# Nanobody variants against mimivirus ankyrin repeat protein L677

The target was the putative ankyrin repeat protein L677 of Acanthamoeba polyphaga mimivirus, possibly just one domain of it. The site was a mostly helical surface in the C-terminal part of the sequence, where hydrophobic side chains lay among acidic and polar ones.

Target sequence: MNIVMFFFDNYMFSDFNKSSLEIACIENDIGTVKKIINLNPNLDISHCLNLAIESKNYQIVKFLLKKNISNSVLLEAYDCACINGKISIMELLIQYLNNKSIVS

Starting nanobody (VHH): EVQLVESGGGLVQPGGSLRLSCAASGFRFGLFFMSWVRQAPGKGLEWIGRILLINFIDYNPSLKSLVTISRDNSKNTLYLQMNSLRAEDTATYYCARSFVSDITGGYWGQGTTVTVSS

In silico complex, binder last:
């Protein structure tokens, strides 16, 4: 029996997928990121966004930013990018913050 | 090579208004939170507020009605407008490029002194 498939049957599901999502964000595995998030639309992605920023995984950062993310999470991500010197990610986050301020 | 130079301080009467400026150079000004902080004689640092974008400005709640922070990214300049000044607003005013979570870990100007006195 595949132990991964057993956990996929649901009573360990959120812990397994949270850990797998974090690994995928660090290792730049956007396919796994998309799969887990599409299966778990209410999953809190704030920690994984910060991990993707720290790991310079720009495509994963862009994918995560397309989700409905609060201004508080966006500002935490901006602080993460700033502390880590990720200028291109800071620019991207400013674009997202500007777009939210335009929507009434 | 980050440089921050405050100006516009001086003597002002109680009830008066004053606009301070901070000229920035050596970095991409528009990408960073910029902050105003003040220190009254013999007192600790007091945070005034910060600005990232025109719609992302945070103020110290005790000062919010008295001050307005703005920036002009085309001139690399940060501004502090102060109104209805009182003697307790006498301080050295600093601009800083700081992180969201740590106002003391950034770059600071030399300060400009505001004295509110008749």
């Amino acid at each position: 029996m595949n132990i991964v498939m057993f956990f996929f049957d649901n009573y360990m599901f959120s812990d397994f997928n949270k850990s797998s999502l974090e690994i995928a964000c660090i290792e730049n595995d956007i396919g796994t990121v998309k799969k887990i998030i599409n299966l778990n639309p209410n999953l809190d992605i704030s920690h994984c966004l910060n991990l993707a920023i720290e790991s310079k995984n720009y495509q994963i950062v862009k994918f995560l930013l397309k989700k409905n993310i609060s201004n508080s999470v966006l500002l935490e991500a901006y602080d993460c990018a700033c502390i880590n010197g990720k200028i291109s990610i800071m620019e991207l986050l400013i674009q997202y913050l500007n777009n939210k301020s335009i929507v009434s | 090579e980050v440089q921050l130079v405050e100006s516009g301080g001086g003597l002002v009467q109680p009830g008066g208004s004053l606009r301070l400026s901070c000229a920035a150079s050596g970095f991409r000004f528009g990408l960073f939170f910029m902050s105003w902080v003040r220190q009254a004689p013999g007192k600790g640092l007091e945070w005034i507020g910060r600005i990232l974008l025109i719609n992302f400005i945070d103020y110290n709640p005790s000062l919010k009605s008295l001050v307005t922070i703005s920036r002009d990214n085309s001139k690399n300049t940060l501004y502090l407008q102060m109104n209805s000044l009182r003697a307790e607003d006498t301080a050295t005013y600093y601009c800083a490029r700081s992180f969201v979570s740590d106002i003391t870990g950034g770059y600071w100007g030399q300060g400009t002194t505001v004295t509110v006195s008749s």

Residues are numbered sequentially along each chain, not by an antibody scheme. On the target, L75, Y78, C82, I83, M90, I94 and L97 offered nonpolar surface, while E76, D79, E91, N98 and S101 offered charges and hydrogen-bonding partners. All structures and binding outcomes here came from computation, not experiment. Each trial edited the best nanobody so far, called the reference, and was compared with it.

## Trial 1: L31V + F33V + F56M

In CDR1, L31 hydrogen-bonded through its backbone to target Y78 and lay against E91, while F33 rested on target L75 and Y78. F56 in CDR2 touched target N71 and L97. With all three replaced, predicted affinity was about the same, and the starting design remained the reference.

V31 kept its predecessor's contacts and added target I94. V33 gave up target L75 but gained a backbone hydrogen bond to Y78, and M56 lay against target L75 and L97. Gains and losses may have balanced.

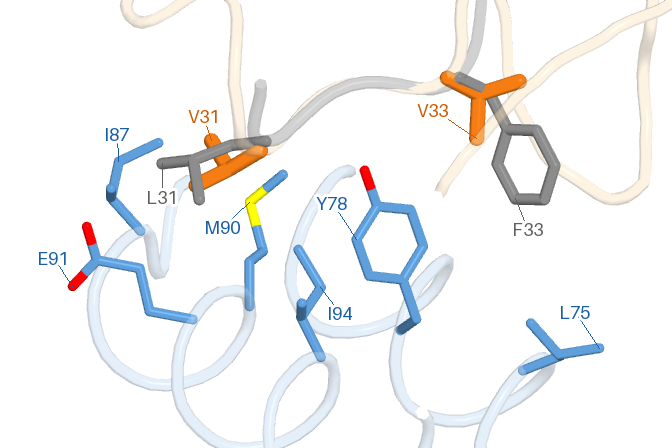
L31V and F33V, with old side chains in gray, new ones in orange, and target residues including L75, Y78, E91 and I94 in blue. Only one of the repeated predictions is pictured each time, with dashes for its possible hydrogen bonds; the text goes by what most predictions agree on, which may be fewer bonds.

## Trial 2: V100F

V100 in CDR3 sat against target Y78 and D79, with a backbone hydrogen bond to the latter. The modelled interface improved with phenylalanine, and this variant became the reference.

F100 preserved the hydrogen bond, but its side chain now met target L75, and the neighboring binder S101 gained a backbone hydrogen bond to target D79. A broad ring probably covered the leucine better than a short, branched side chain could.

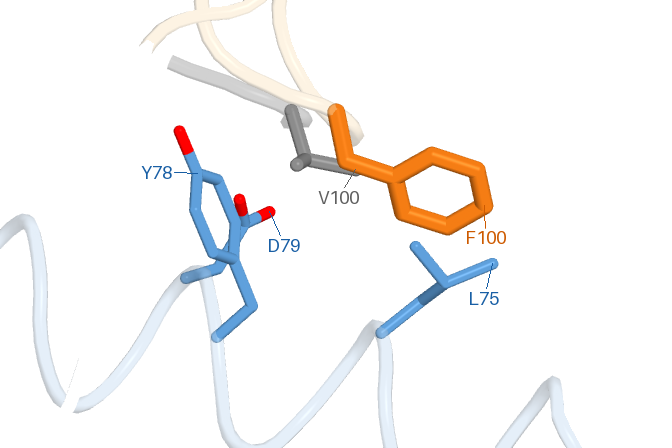
V100F beside target L75, Y78 and D79.

## Trial 3: R28G + N55T + F100N

R28 in CDR1 formed a salt bridge with target E91, N55 in CDR2 touched target S101, and F100 engaged target L75 and D79. The combination was strongly disfavored by the calculation and was dropped.

The nanobody could no longer be placed reliably, so no new contacts could be read. Removing both a charge pair and an aromatic contact was a plausible cause, although no single edit could be blamed.

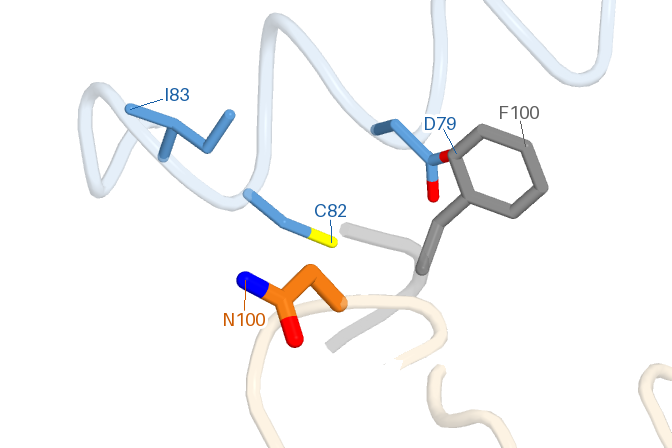
F100N with target D79, C82 and I83, the old binder superimposed on the new pose.

## Trial 4: G106K

G106 in CDR3 had no consistent contact with the target. Lysine there was superior by the score and was carried forward.

K106 had no lasting partner on the target either, so the contacts did not explain the gain. It may have restricted a flexible loop, or its positive charge may have complemented the acidic site from a distance.

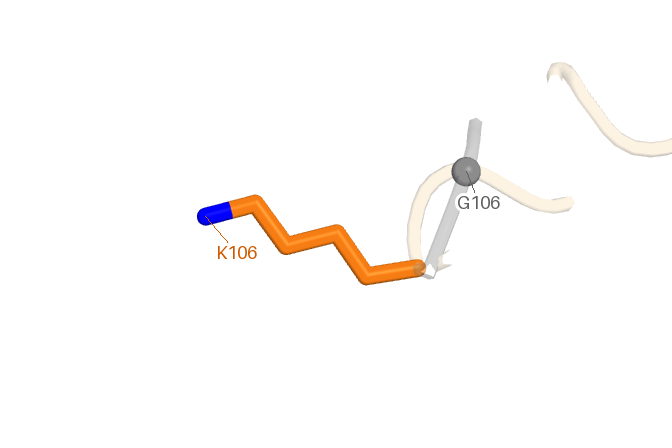
G106K, with no target residue near enough to be drawn.

## Trial 5: N55S

N55 in CDR2 leaned on target S101. Shortening it to serine left predicted affinity essentially unchanged, and the reference kept asparagine.

S55 hydrogen-bonded to that same target serine, while binder F56 lost touch with target N71 and L97. Another small polar residue seemed an adequate substitute at this end of the site.

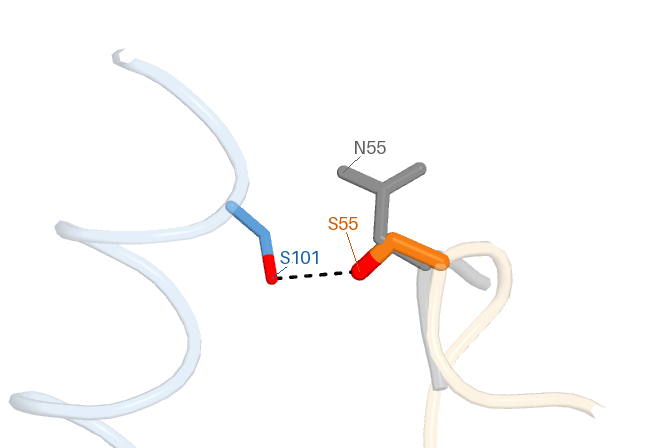
N55S next to target S101.

## Trial 6: F100V

In the current reference, F100 touched target L75 and E76 and made its backbone hydrogen bond to D79. On returning to valine, the modelled interface deteriorated, so phenylalanine stayed.

V100 kept the hydrogen bond and touched target L75 and D79, but not E76. In CDR2, L53 shifted from target L97 and N98 to Y78 and I94. The result agreed with trial 2 and suggested that merely reaching target L75 was no substitute for laying a ring against it.

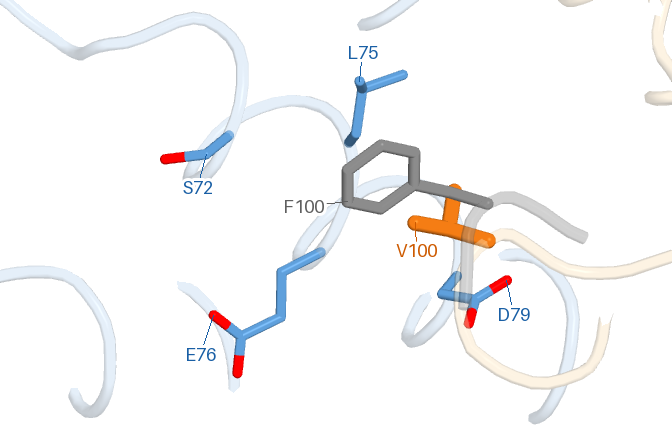
F100V among target S72, L75, E76 and D79.

## Trial 7: F32W + F56Y + S101H

F32 in CDR1 contacted target C82 and M90, and F56 in CDR2 lay across target N71, L75 and L97. Binder S101 in CDR3 hydrogen-bonded to target D79 through both backbone and side chain. Predicted affinity was higher with the three edits, and all entered the reference.

W32 retained the same partners. Y56 hydrogen-bonded to target N71 while still touching both leucines. H101 kept the backbone bond to target D79 and lay against E76, hydrogen-bonding to it, and binder L31 reached target M90. Either the larger ring or the new polar contacts could have helped, but this trial did not separate them.

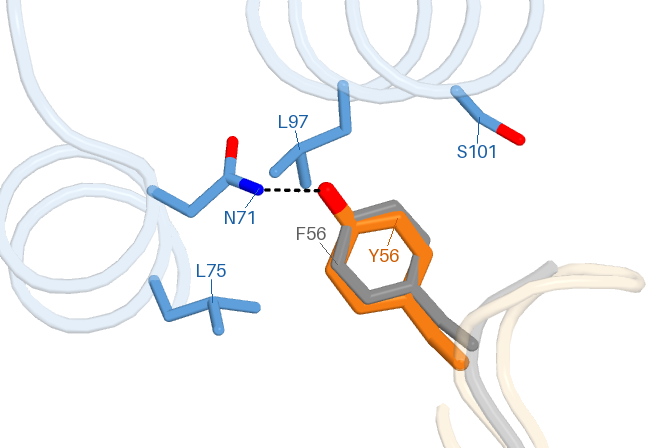
F56Y with target N71, L75, L97 and S101.

## Trial 8: W32F

This edit reversed only the tryptophan, which rested on target C82 and M90. The reversal was computed to be unfavorable, and W32 was retained.

F32 touched the same residues, although binder L53 lost target L97 and binder F99 traded target D79 for I83. The comparison isolated a contribution from tryptophan, whose larger ring presumably covered the sulfur-containing side chains more fully.

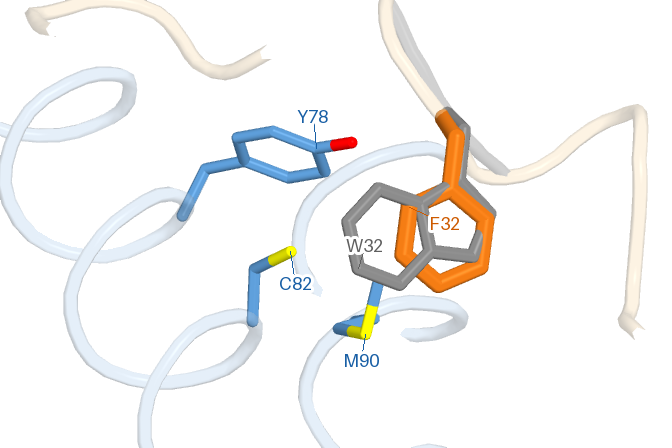
W32F near target Y78, C82 and M90.

## Trial 9: F99Y

F99 in CDR3 lay against target D79 and C82. The calculation had no clear preference between it and tyrosine, so the reference stood.

Y99 held those contacts and added target I83, while binder L53 and Y56 reached target I94 and I102, respectively. There was apparently room for the hydroxyl, but the extra contacts brought no evident benefit.

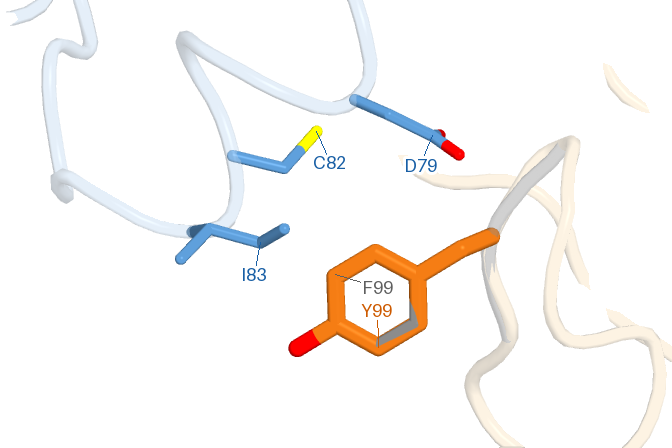
F99Y alongside target D79, C82 and I83.

## Trial 10: F100Q

F100, with its ring on target L75 and its backbone bonded to D79, was changed to glutamine. Predicted affinity was far lower, and the edit was rejected.

No trustworthy binding pose emerged. Glutamine could in principle make the same backbone bond, so the likely problem was a flexible, polar side chain where a hydrophobic one had been. By analogy, F100N may have contributed to the outcome of trial 3.

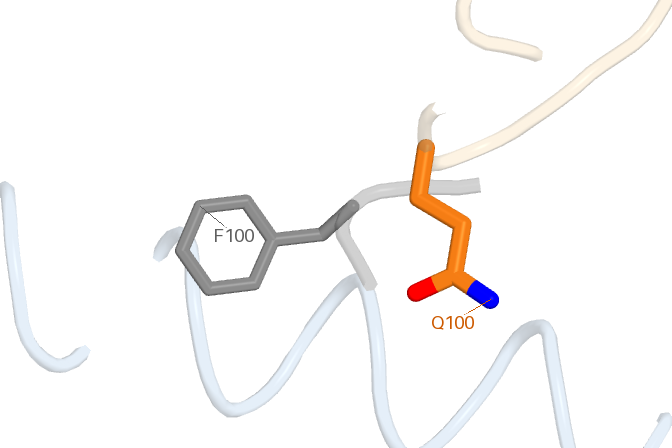
F100Q, with the old binder overlaid on the new pose and no target residue close enough to show.

## Trial 11: N55Y

N55 now nestled against target S101, hydrogen-bonding to both its backbone and its side chain. Tyrosine was inferior by the score and was not kept.

Y55 instead touched and hydrogen-bonded to target N98. Nearby hydrophobic contacts were reshuffled, and binder Y56 lost its hydrogen bond to target N71. Since serine had been tolerated, the ring was probably too bulky to preserve the arrangement around target S101.

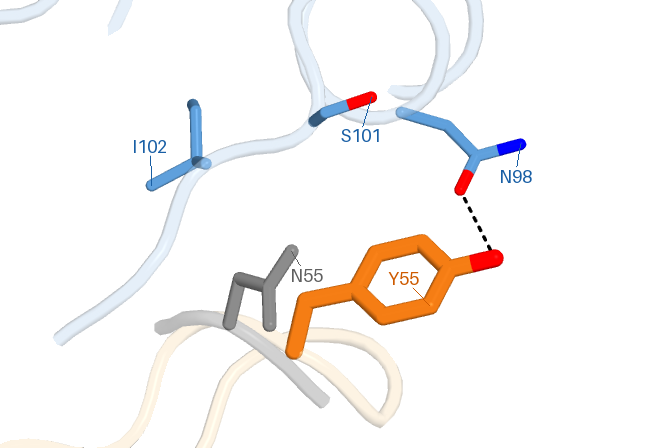
N55Y with target N98, S101 and I102.

## Trial 12: F99Y + H101S + I103P

All three edits fell in CDR3. F99 touched target D79 and C82, H101 hydrogen-bonded to target E76 and D79, and I103 had no persistent target contact. The set was computed to be roughly neutral, and the reference did not change.

Y99 again added target I83, binder S101 exchanged target E76 for a side-chain bond to D79, and P103 found no regular partner. Among other shifts, binder W32 lost target M90. Histidine therefore looked replaceable, though compensation among the edits could not be excluded.

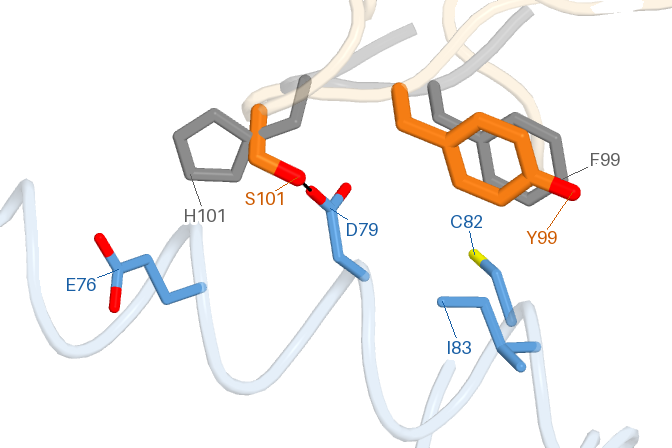
F99Y and H101S with target E76, D79, C82 and I83.

## Trial 13: Y56L

Y56 in CDR2 hydrogen-bonded to target N71 and covered L75 and L97. Leucine was slightly favored by the calculation and joined the reference.

L56 only grazed target L75, so the contacts did not account for the small gain. The result suggested that neither the ring nor its hydrogen bond had been essential.

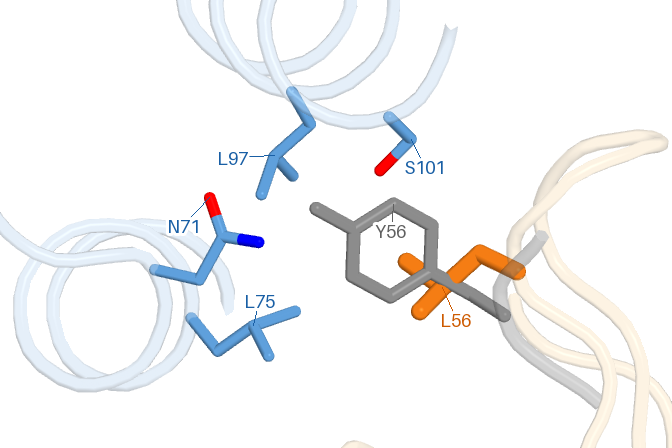
Y56L with target N71, L75, L97 and S101.

## Trial 14: F100L

F100 still met target L75 with its ring and D79 with its backbone. Leucine, hydrophobic but not aromatic, gave lower predicted affinity and was set aside.

L100 kept the backbone bond and touched target L75, E76 and D79. However, binder F33 lost its contact with target L75 and its backbone bond to Y78, and binder L52 also parted from that tyrosine. Taken with the valine result, this suggested that the size or flatness of the ring mattered beyond hydrophobicity, perhaps by helping to seat the other loops.

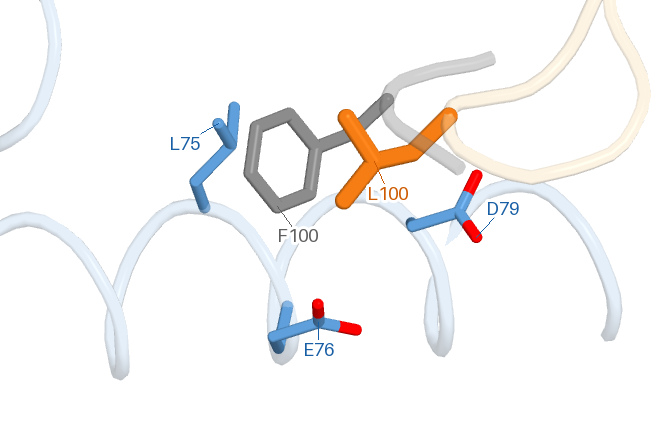
F100L beside target L75, E76 and D79.

## Trial 15: H101Y

H101 in CDR3 lay against target E76, hydrogen-bonded to it, and made a backbone bond to D79. With tyrosine the modelled interface was about as good, and histidine stayed.

Y101 lost the hydrogen bond to target E76 but preserved the other contacts, and binder F99 picked up target I83. Serine, histidine and tyrosine had all supported the backbone bond, which may have mattered more than the side chain.

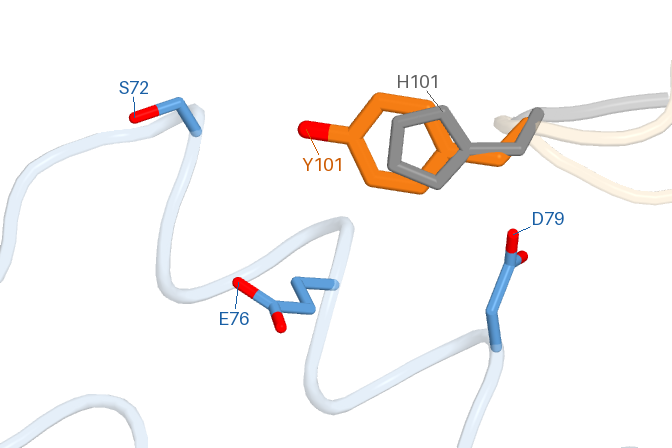
H101Y near target S72, E76 and D79.

## Trial 16: W32F + L53N + F99Y

W32 contacted target C82 and M90, L53 in CDR2 rested on target L97 and N98, and F99 touched target D79 and C82. The modelled interface deteriorated with these edits, and none was adopted.

F32 kept the same partners, N53 hydrogen-bonded to target N98 but left L97, and Y99 lay against target C82 and I83. Binder F33 and L52 lost interactions with target Y78. W32F alone had been unfavorable and F99Y neutral, so losing tryptophan may have been enough, and the effect of L53N remained unresolved.

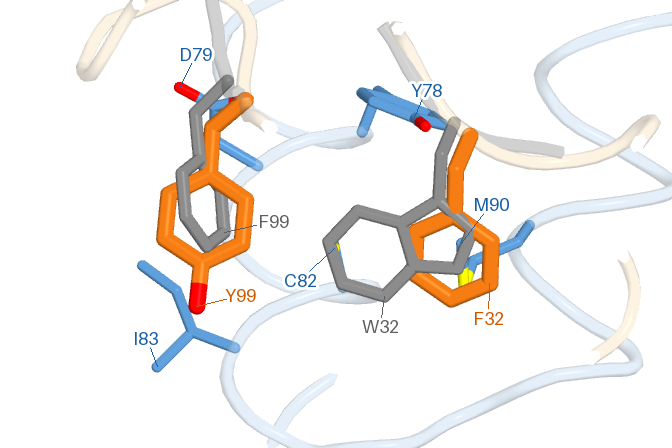
W32F and F99Y with target Y78, D79, C82, I83 and M90.

## The final design: F32W + F56L + V100F + S101H + G106K

The best of the series was the variant from trial 13. It was far superior to the start by the score, although its interface was predicted with only moderate confidence.

Final nanobody: EVQLVESGGGLVQPGGSLRLSCAASGFRFGLWFMSWVRQAPGKGLEWIGRILLINLIDYNPSLKSLVTISRDNSKNTLYLQMNSLRAEDTATYYCARSFFHDITGKYWGQGTTVTVSS

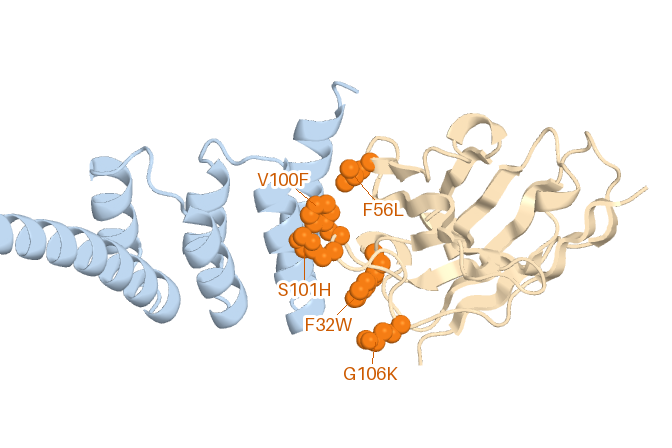
The whole final complex, with the target in pale blue, the binder in pale orange, and side chains that differ from the start as orange spheres.

## What the predictions favored against this target

The clearest preferences were for two aromatic residues on the binder: phenylalanine at position 100, against target L75, and tryptophan at 32, over target C82 and M90. Around them, the backbones of binder residues 100 and 101 bonded to target D79, and those of 31 and 33 to target Y78. Binder R28 paired with target E91, and binder L52 and L53 supplied hydrophobic contacts, though none of these three was tested alone.

Elsewhere the predictions favored a small polar residue, asparagine or serine, at binder position 55 facing target S101, and lysine over glycine at 106 despite its lack of a steady contact. Leucine had a slight edge over tyrosine at 56. Position 99 accepted phenylalanine or tyrosine, and 101 accepted histidine, tyrosine and, in combination, serine.

The choices to avoid, according to the calculation, were a smaller ring at 32, a bulky ring at 55, an aliphatic residue at 100 and, above all, a polar amide at that same position.